# Designing a minibinder for an archaeal PadR domain

The site on this target, an archaeal protein containing the N-terminal domain of a PadR transcription regulator, poses a mixed chemical problem. Its helices expose valines and tyrosines, while lysines and arginines line one edge and an adjoining loop. A binder must cover nonpolar surface while accommodating hydroxyl groups and positive charges that would otherwise be in water.

Target sequence: MAKKSSEPLAYTRLVNKITKENLWLYILKLLTTRKMYAYEINKEMKAVFGFSTATVTVYVVLYKLQREGLIQLGETRSVLGRPDRKYYEITEAGTAALHDGITFLEDVVKKLT

Starting binder, 82 residues in three helices: SKEARIAYLEGRILELSAQEQELDKQMLPILQGLERDLGDGEMKEVKKDPLFAKLKAVAAEADQKVEEANALIAELKAVKAQ

All structures and binding outcomes here come from modelling, not from measurement. Each mutant is built on, and compared with, the best design so far, called the template. Edits are always made in the binder, and the target's residues are identified as such.

1. The edit L34N replaces a leucine in the binder's first helix that only grazes target Val60. The outcome is a large predicted loss of binding. The mutant has no reliably modelled position on the target, and so slight a contact does not explain this. Leu34 may support the binder's own fold, a role for which polar asparagine, with its low helix propensity, is poorly suited. The template is unchanged.

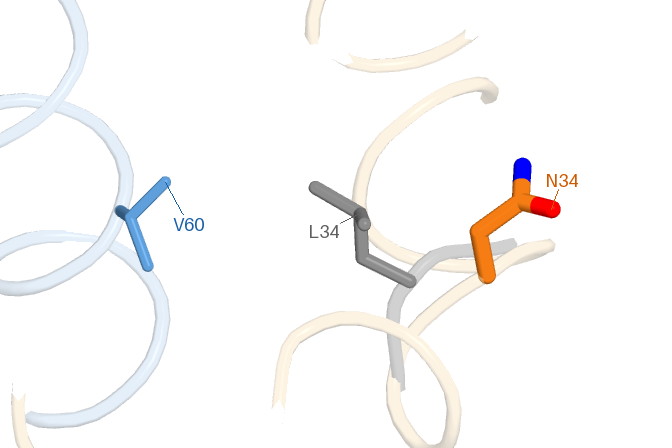
The L34N edit near target Val60, with the old side chain gray, the new one orange and the target's residues blue. In every panel, a dashed line is a polar contact in that particular model; the text follows the consensus of the predictions, so the two can differ.

2. Leu31, one turn back along the helix, rests against target Val60 and Tyr63, and L31Q makes it glutamine. Predicted binding is far weaker than the template's. Again no dependable arrangement of the complex emerges. The likely reason is that an amide gives up its hydrogen bonds to water on entering a nonpolar patch and gains little in return. Leucine stays.

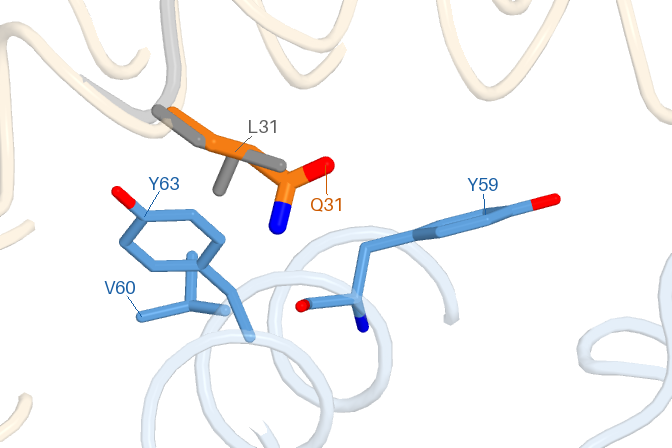
The L31Q edit, laid onto the earlier design's pose, with target Tyr59, Val60 and Tyr63.

3. K56M alters a lysine in the third helix that lies against target Val56. The mutant is predicted to engage the target much less strongly than the template does. It cannot be placed with confidence, and the old contact does not explain why, since methionine could also lie against valine. Lysine's charge may help the binder in another way, and it is retained.

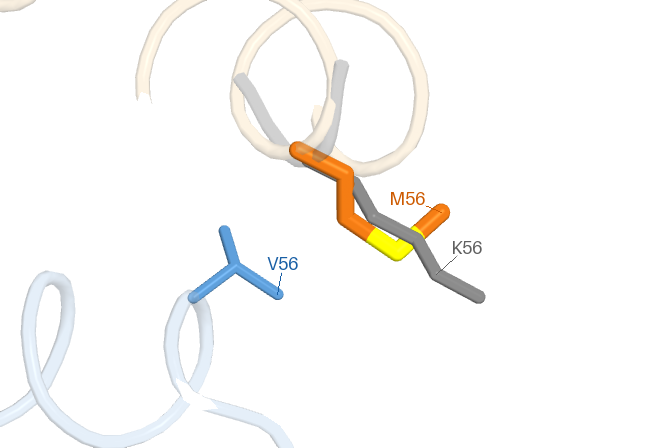
The K56M edit beside target Val56.

4. Val66, farther along the third helix, touches target Tyr39, and V66I lengthens it by one carbon. The result is a predicted gain in binding. Ile66 meets the same tyrosine, so the benefit probably comes from fuller coverage of the ring by a side chain that is still branched and nonpolar. This mutant becomes the template.

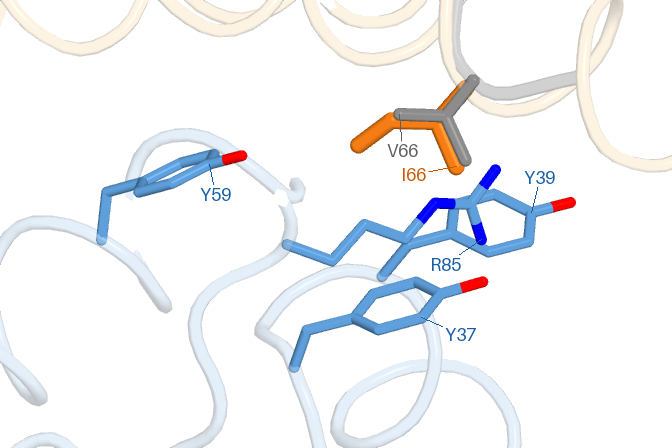
The V66I edit with target Tyr37, Tyr39, Tyr59 and Arg85.

5. E20D shortens a first-helix glutamate that has no persistent contact with the target. This mutant's modelled binding falls far below the template's. No trustworthy pose is found, and no lost contact accounts for that. Aspartate keeps the charge but is a poorer helix former, and its shorter reach may matter near the target's basic loop. Glu20 is kept.

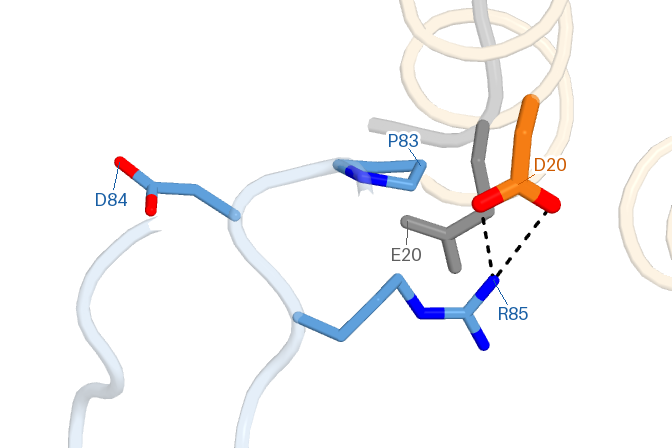
The E20D edit near target Pro83, Asp84 and Arg85.

6. Gly41, in the loop after the first helix, makes a backbone hydrogen bond to target Lys64, and G41M gives it a side chain. The mutant is expected to hold the target more strongly than the template does. Met41 preserves the hydrogen bond and lies against target Tyr63 and Lys64, although binder Phe52 loses touch with target Val60. The flexible methionine probably covers nonpolar surface that glycine leaves bare, including the lysine's hydrocarbon stem. The template now carries V66I and G41M.

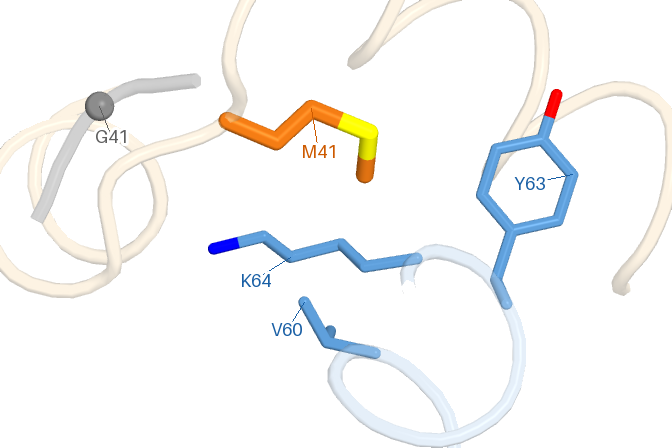
The G41M edit with target Val60, Tyr63 and Lys64.

7. L55M exchanges a third-helix leucine that contacts target Val56 for methionine. The computed outcome is a loss of binding. Met55 keeps that contact and, along with binder Met41, reaches target Val60. However, binder Ala59 parts from target Val56 and Tyr59, and binder Asn70 loses a hydrogen bond to target Arg85. The longer side chain may prop the helix slightly away from the surface. The edit is dropped.

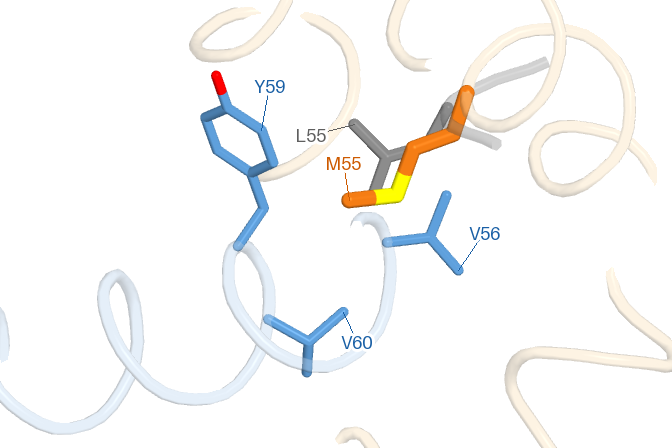
The L55M edit with target Val56, Tyr59 and Val60.

8. Ala59, one turn on, sits against target Val56 and Tyr59, and A59V enlarges it. Predicted binding is on par with the template's. Val59 also touches target Thr55, while binder Ile13 leaves target Leu80 and the bond from binder Asn70 to target Arg85 lapses. There seems to be room for valine but no net benefit, and alanine remains.

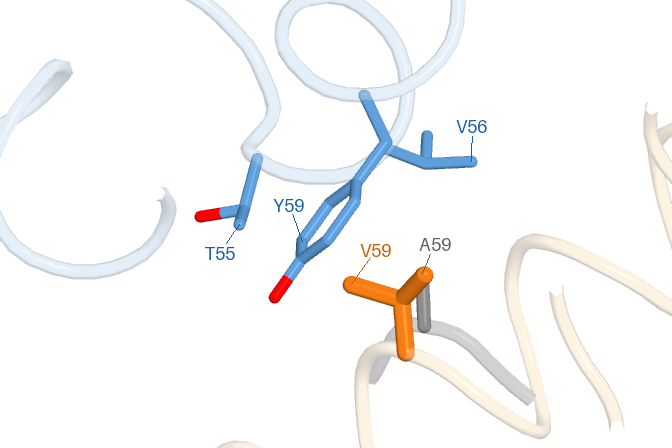
The A59V edit with target Thr55, Val56 and Tyr59.

9. This mutant combines A18E, M43Y and F52A. Ala18, in the first helix, has no lasting target contact; Met43, in the second, lies on target Thr57 and Val60; and Phe52, in the third, touches target Val56. The mutant is predicted to engage the target less strongly than the template does. Glu18 finds no partner, Tyr43 meets target Glu21 and Val61 instead, and Ala52 hardly reaches target Val56. A few contacts form elsewhere, but binder Met41 no longer lies against target Tyr63 and Lys64, nor binder Ala59 against target Val56. Disturbed nonpolar packing is a plausible cause, though no single edit can be blamed. None is kept.

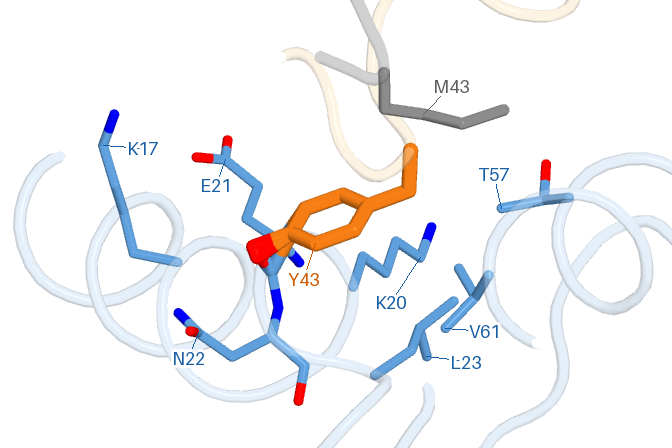
The M43Y edit with nearby target residues, including Glu21, Thr57 and Val61.

10. M41A trims the loop methionine, which touches target Tyr63 and Lys64 and hydrogen-bonds to the latter through its backbone. The outcome is a steep drop in predicted binding. Ala41 retains only the backbone bond, and binder Phe52 returns to target Val60, much as with glycine. Since glycine, alanine and methionine all make that bond, methionine's advantage probably lies in the reach of its side chain. Met41 stays.

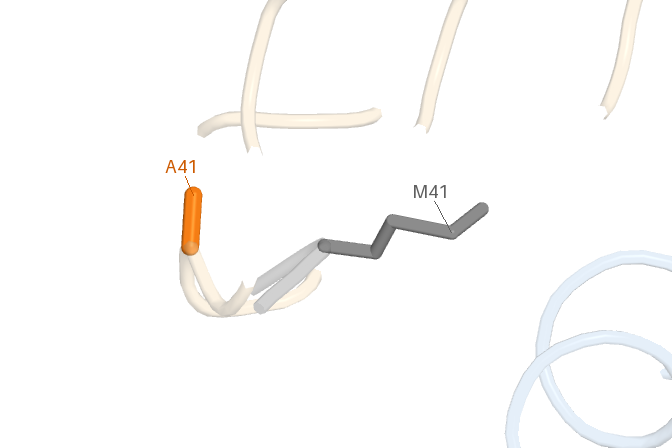
The M41A edit, with the old binder laid onto the new pose and no target residue close enough to be drawn.

11. L14Y, L28I and L31F replace three leucines of the first helix. Leu14 touches target Leu80, Leu28 touches target Tyr63, and Leu31 touches target Val60 and Tyr63. Modelled binding is much weaker than the template's. Tyr14 and Ile28 make no sustained contact, and binder Ile13 also leaves target Leu80, while Phe31 keeps its partners and adds target Tyr59. The bulky ring might displace the helix, but the three effects cannot be separated. All three leucines are retained.

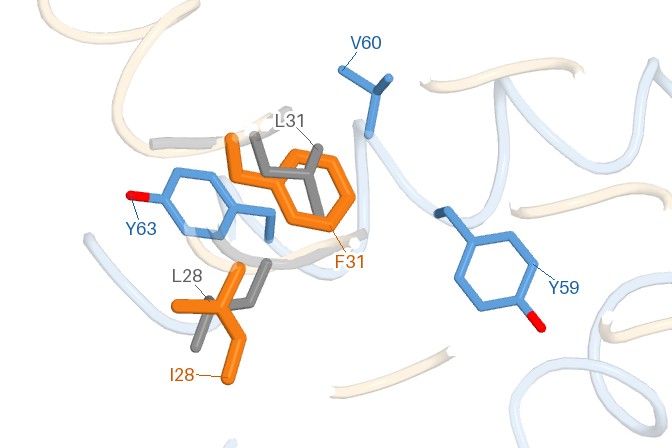
The L31F and L28I edits with target Tyr59, Val60 and Tyr63.

12. Glu10, early in the first helix, contacts target Leu80, and E10F makes it aromatic. The mutant is expected to bind about as strongly as the template. Phe10 touches the same leucine, while the contacts of binder Ile13 with target Leu80 and binder Asn70 with target Arg85 disappear. This peripheral spot may be too exposed to reward a nonpolar ring. The template stands.

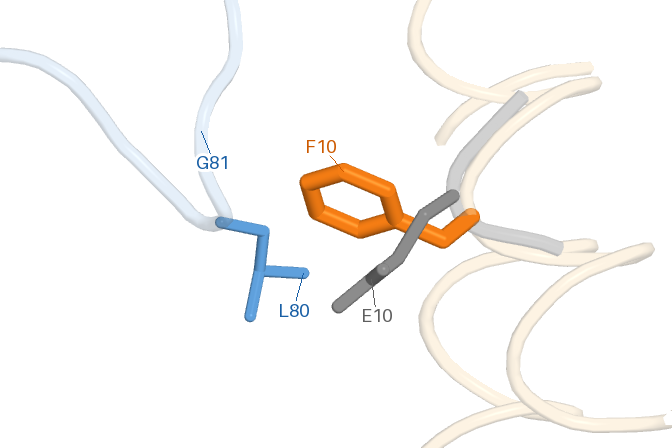
The E10F edit beside target Leu80 and Gly81.

13. M41W, A59I and D63N are made together. Met41 in the loop contacts target Tyr63 and Lys64; in the third helix, Ala59 touches target Val56 and Tyr59, and Asp63 lies against target Thr55 and hydrogen-bonds to it. The result is a large loss of predicted binding. Trp41 keeps the old contacts and adds target Val60, Ile59 keeps its partners, and Asn63 trades target Thr55 for a hydrogen bond to target Tyr59. Binder Gln21 also reaches target Asp84. Crowding, loss of the threonine bond or removal of a negative charge could each contribute, and the contacts do not decide among them. The edits are discarded.

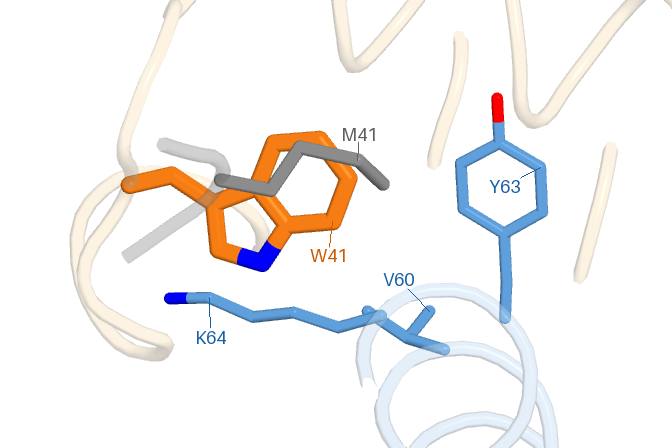
The M41W edit with target Val60, Tyr63 and Lys64.

14. L31M puts methionine in place of the first-helix leucine that rests on target Val60 and Tyr63. Binding is computed to be weaker than the template's. Met31 keeps both partners and adds target Tyr59, while binder Ile13 and Asn70 lose target Leu80 and Arg85. Those two losses also occur in mutants that fare as well as the template, so they explain little. Taken with the glutamine and phenylalanine mutants, the result suggests that leucine's compact, branched shape matters as well as its nonpolar character. Leu31 remains.

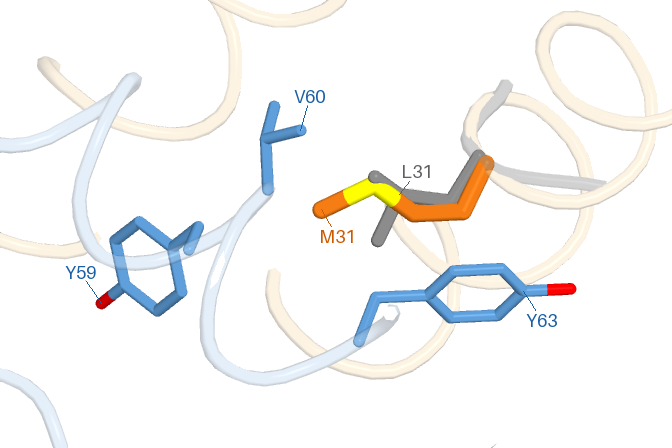
The L31M edit with target Tyr59, Val60 and Tyr63.

15. S17F changes a first-helix serine that, in the current template, has no regular target partner. The mutant is predicted to engage the target about as strongly as the template does. Phe17 lies against target Arg82, and the bond from binder Asn70 to target Arg85 is lost. An aromatic ring can pair favorably with arginine, but any benefit here appears small or offset. The edit is not adopted.

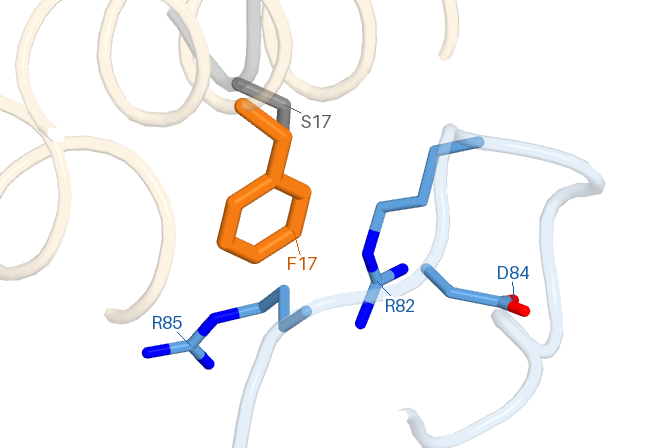
The S17F edit with target Arg82, Asp84 and Arg85.

16. This mutant combines S17E, M27I and A62H. Ser17 in the first helix and Ala62 in the third lack persistent target contacts, while Met27 in the first touches target Tyr59. The outcome is a gain in predicted binding. Glu17 forms a salt bridge with target Arg82, Ile27 stays against target Tyr59, and His62 hydrogen-bonds to that tyrosine. Binder Ile13 leaves target Leu80, but binder Glu20 now pairs with target Arg85, and binder Gln21 and Asp24 reach target Pro83 and Lys86. Better charge matching along the basic loop and a polar partner for the tyrosine are both plausible causes, though no edit can be credited alone. All three enter the template.

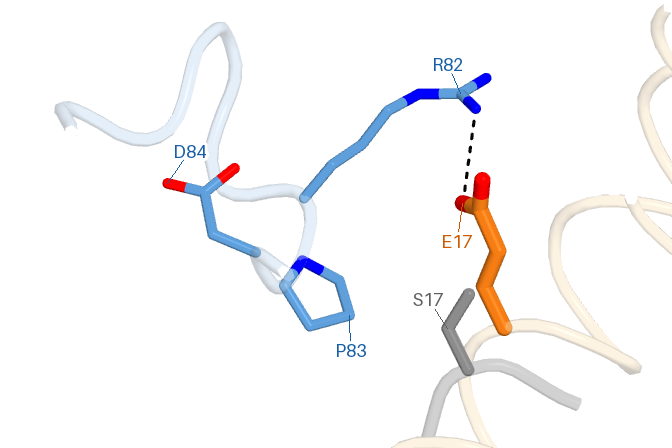
The S17E edit with target Arg82, Pro83 and Asp84.

The best design overall carries S17E, M27I, G41M, A62H and V66I. It is predicted to bind far better than the starting binder, and its interface is modelled with confidence.

Final sequence: SKEARIAYLEGRILELEAQEQELDKQILPILQGLERDLGDMEMKEVKKDPLFAKLKAVAAEHDQKIEEANALIAELKAVKAQ

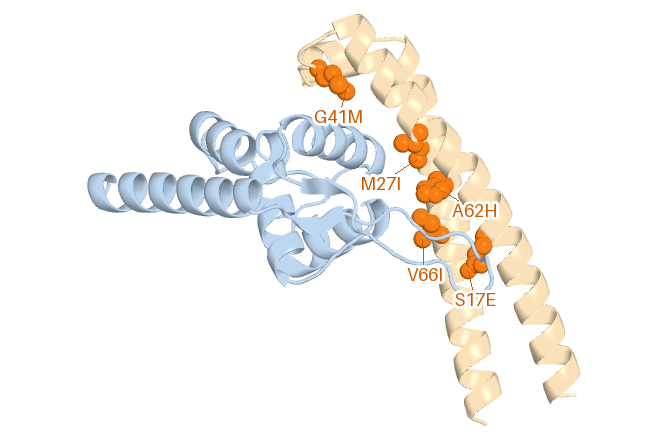
The whole final complex, with the target pale blue, the binder pale orange and side chains that differ from the start shown as orange spheres.

The predictions favor a closely fitted nonpolar center over target Val56, Tyr59, Val60 and Tyr63. Binder Leu31 and Leu55 each do better than methionine, and position 59 accepts alanine or valine. Binder Ile27, Leu28, Met43, Val46 and Phe52 complete this patch, though none is tested alone. At its flanks, the clearest gains come from a long, flexible methionine at binder position 41, covering target Tyr63 and Lys64, and an isoleucine at binder position 66, against target Tyr39.

Around that center, the favored design offers acids to the target's bases: binder Glu17, Glu20, Asp24 and Glu35 pair with target Arg82, Arg85, Lys86 and Arg67, respectively. Binder His62, Asp63, Glu67 and Asn70 supply hydrogen bonds to target Tyr59, Thr55, Tyr39 and Tyr37. Most of these polar pairs are not tested individually.

The predictions argue against an amide at binder position 31 or 34, a small side chain at 41, shortening Glu20, and exchanging Lys56 for methionine. Aromatic rings at 10 and 17 bring no clear benefit. Touching more of this target does not by itself improve predicted binding, and a residue that scarcely touches it may still be needed.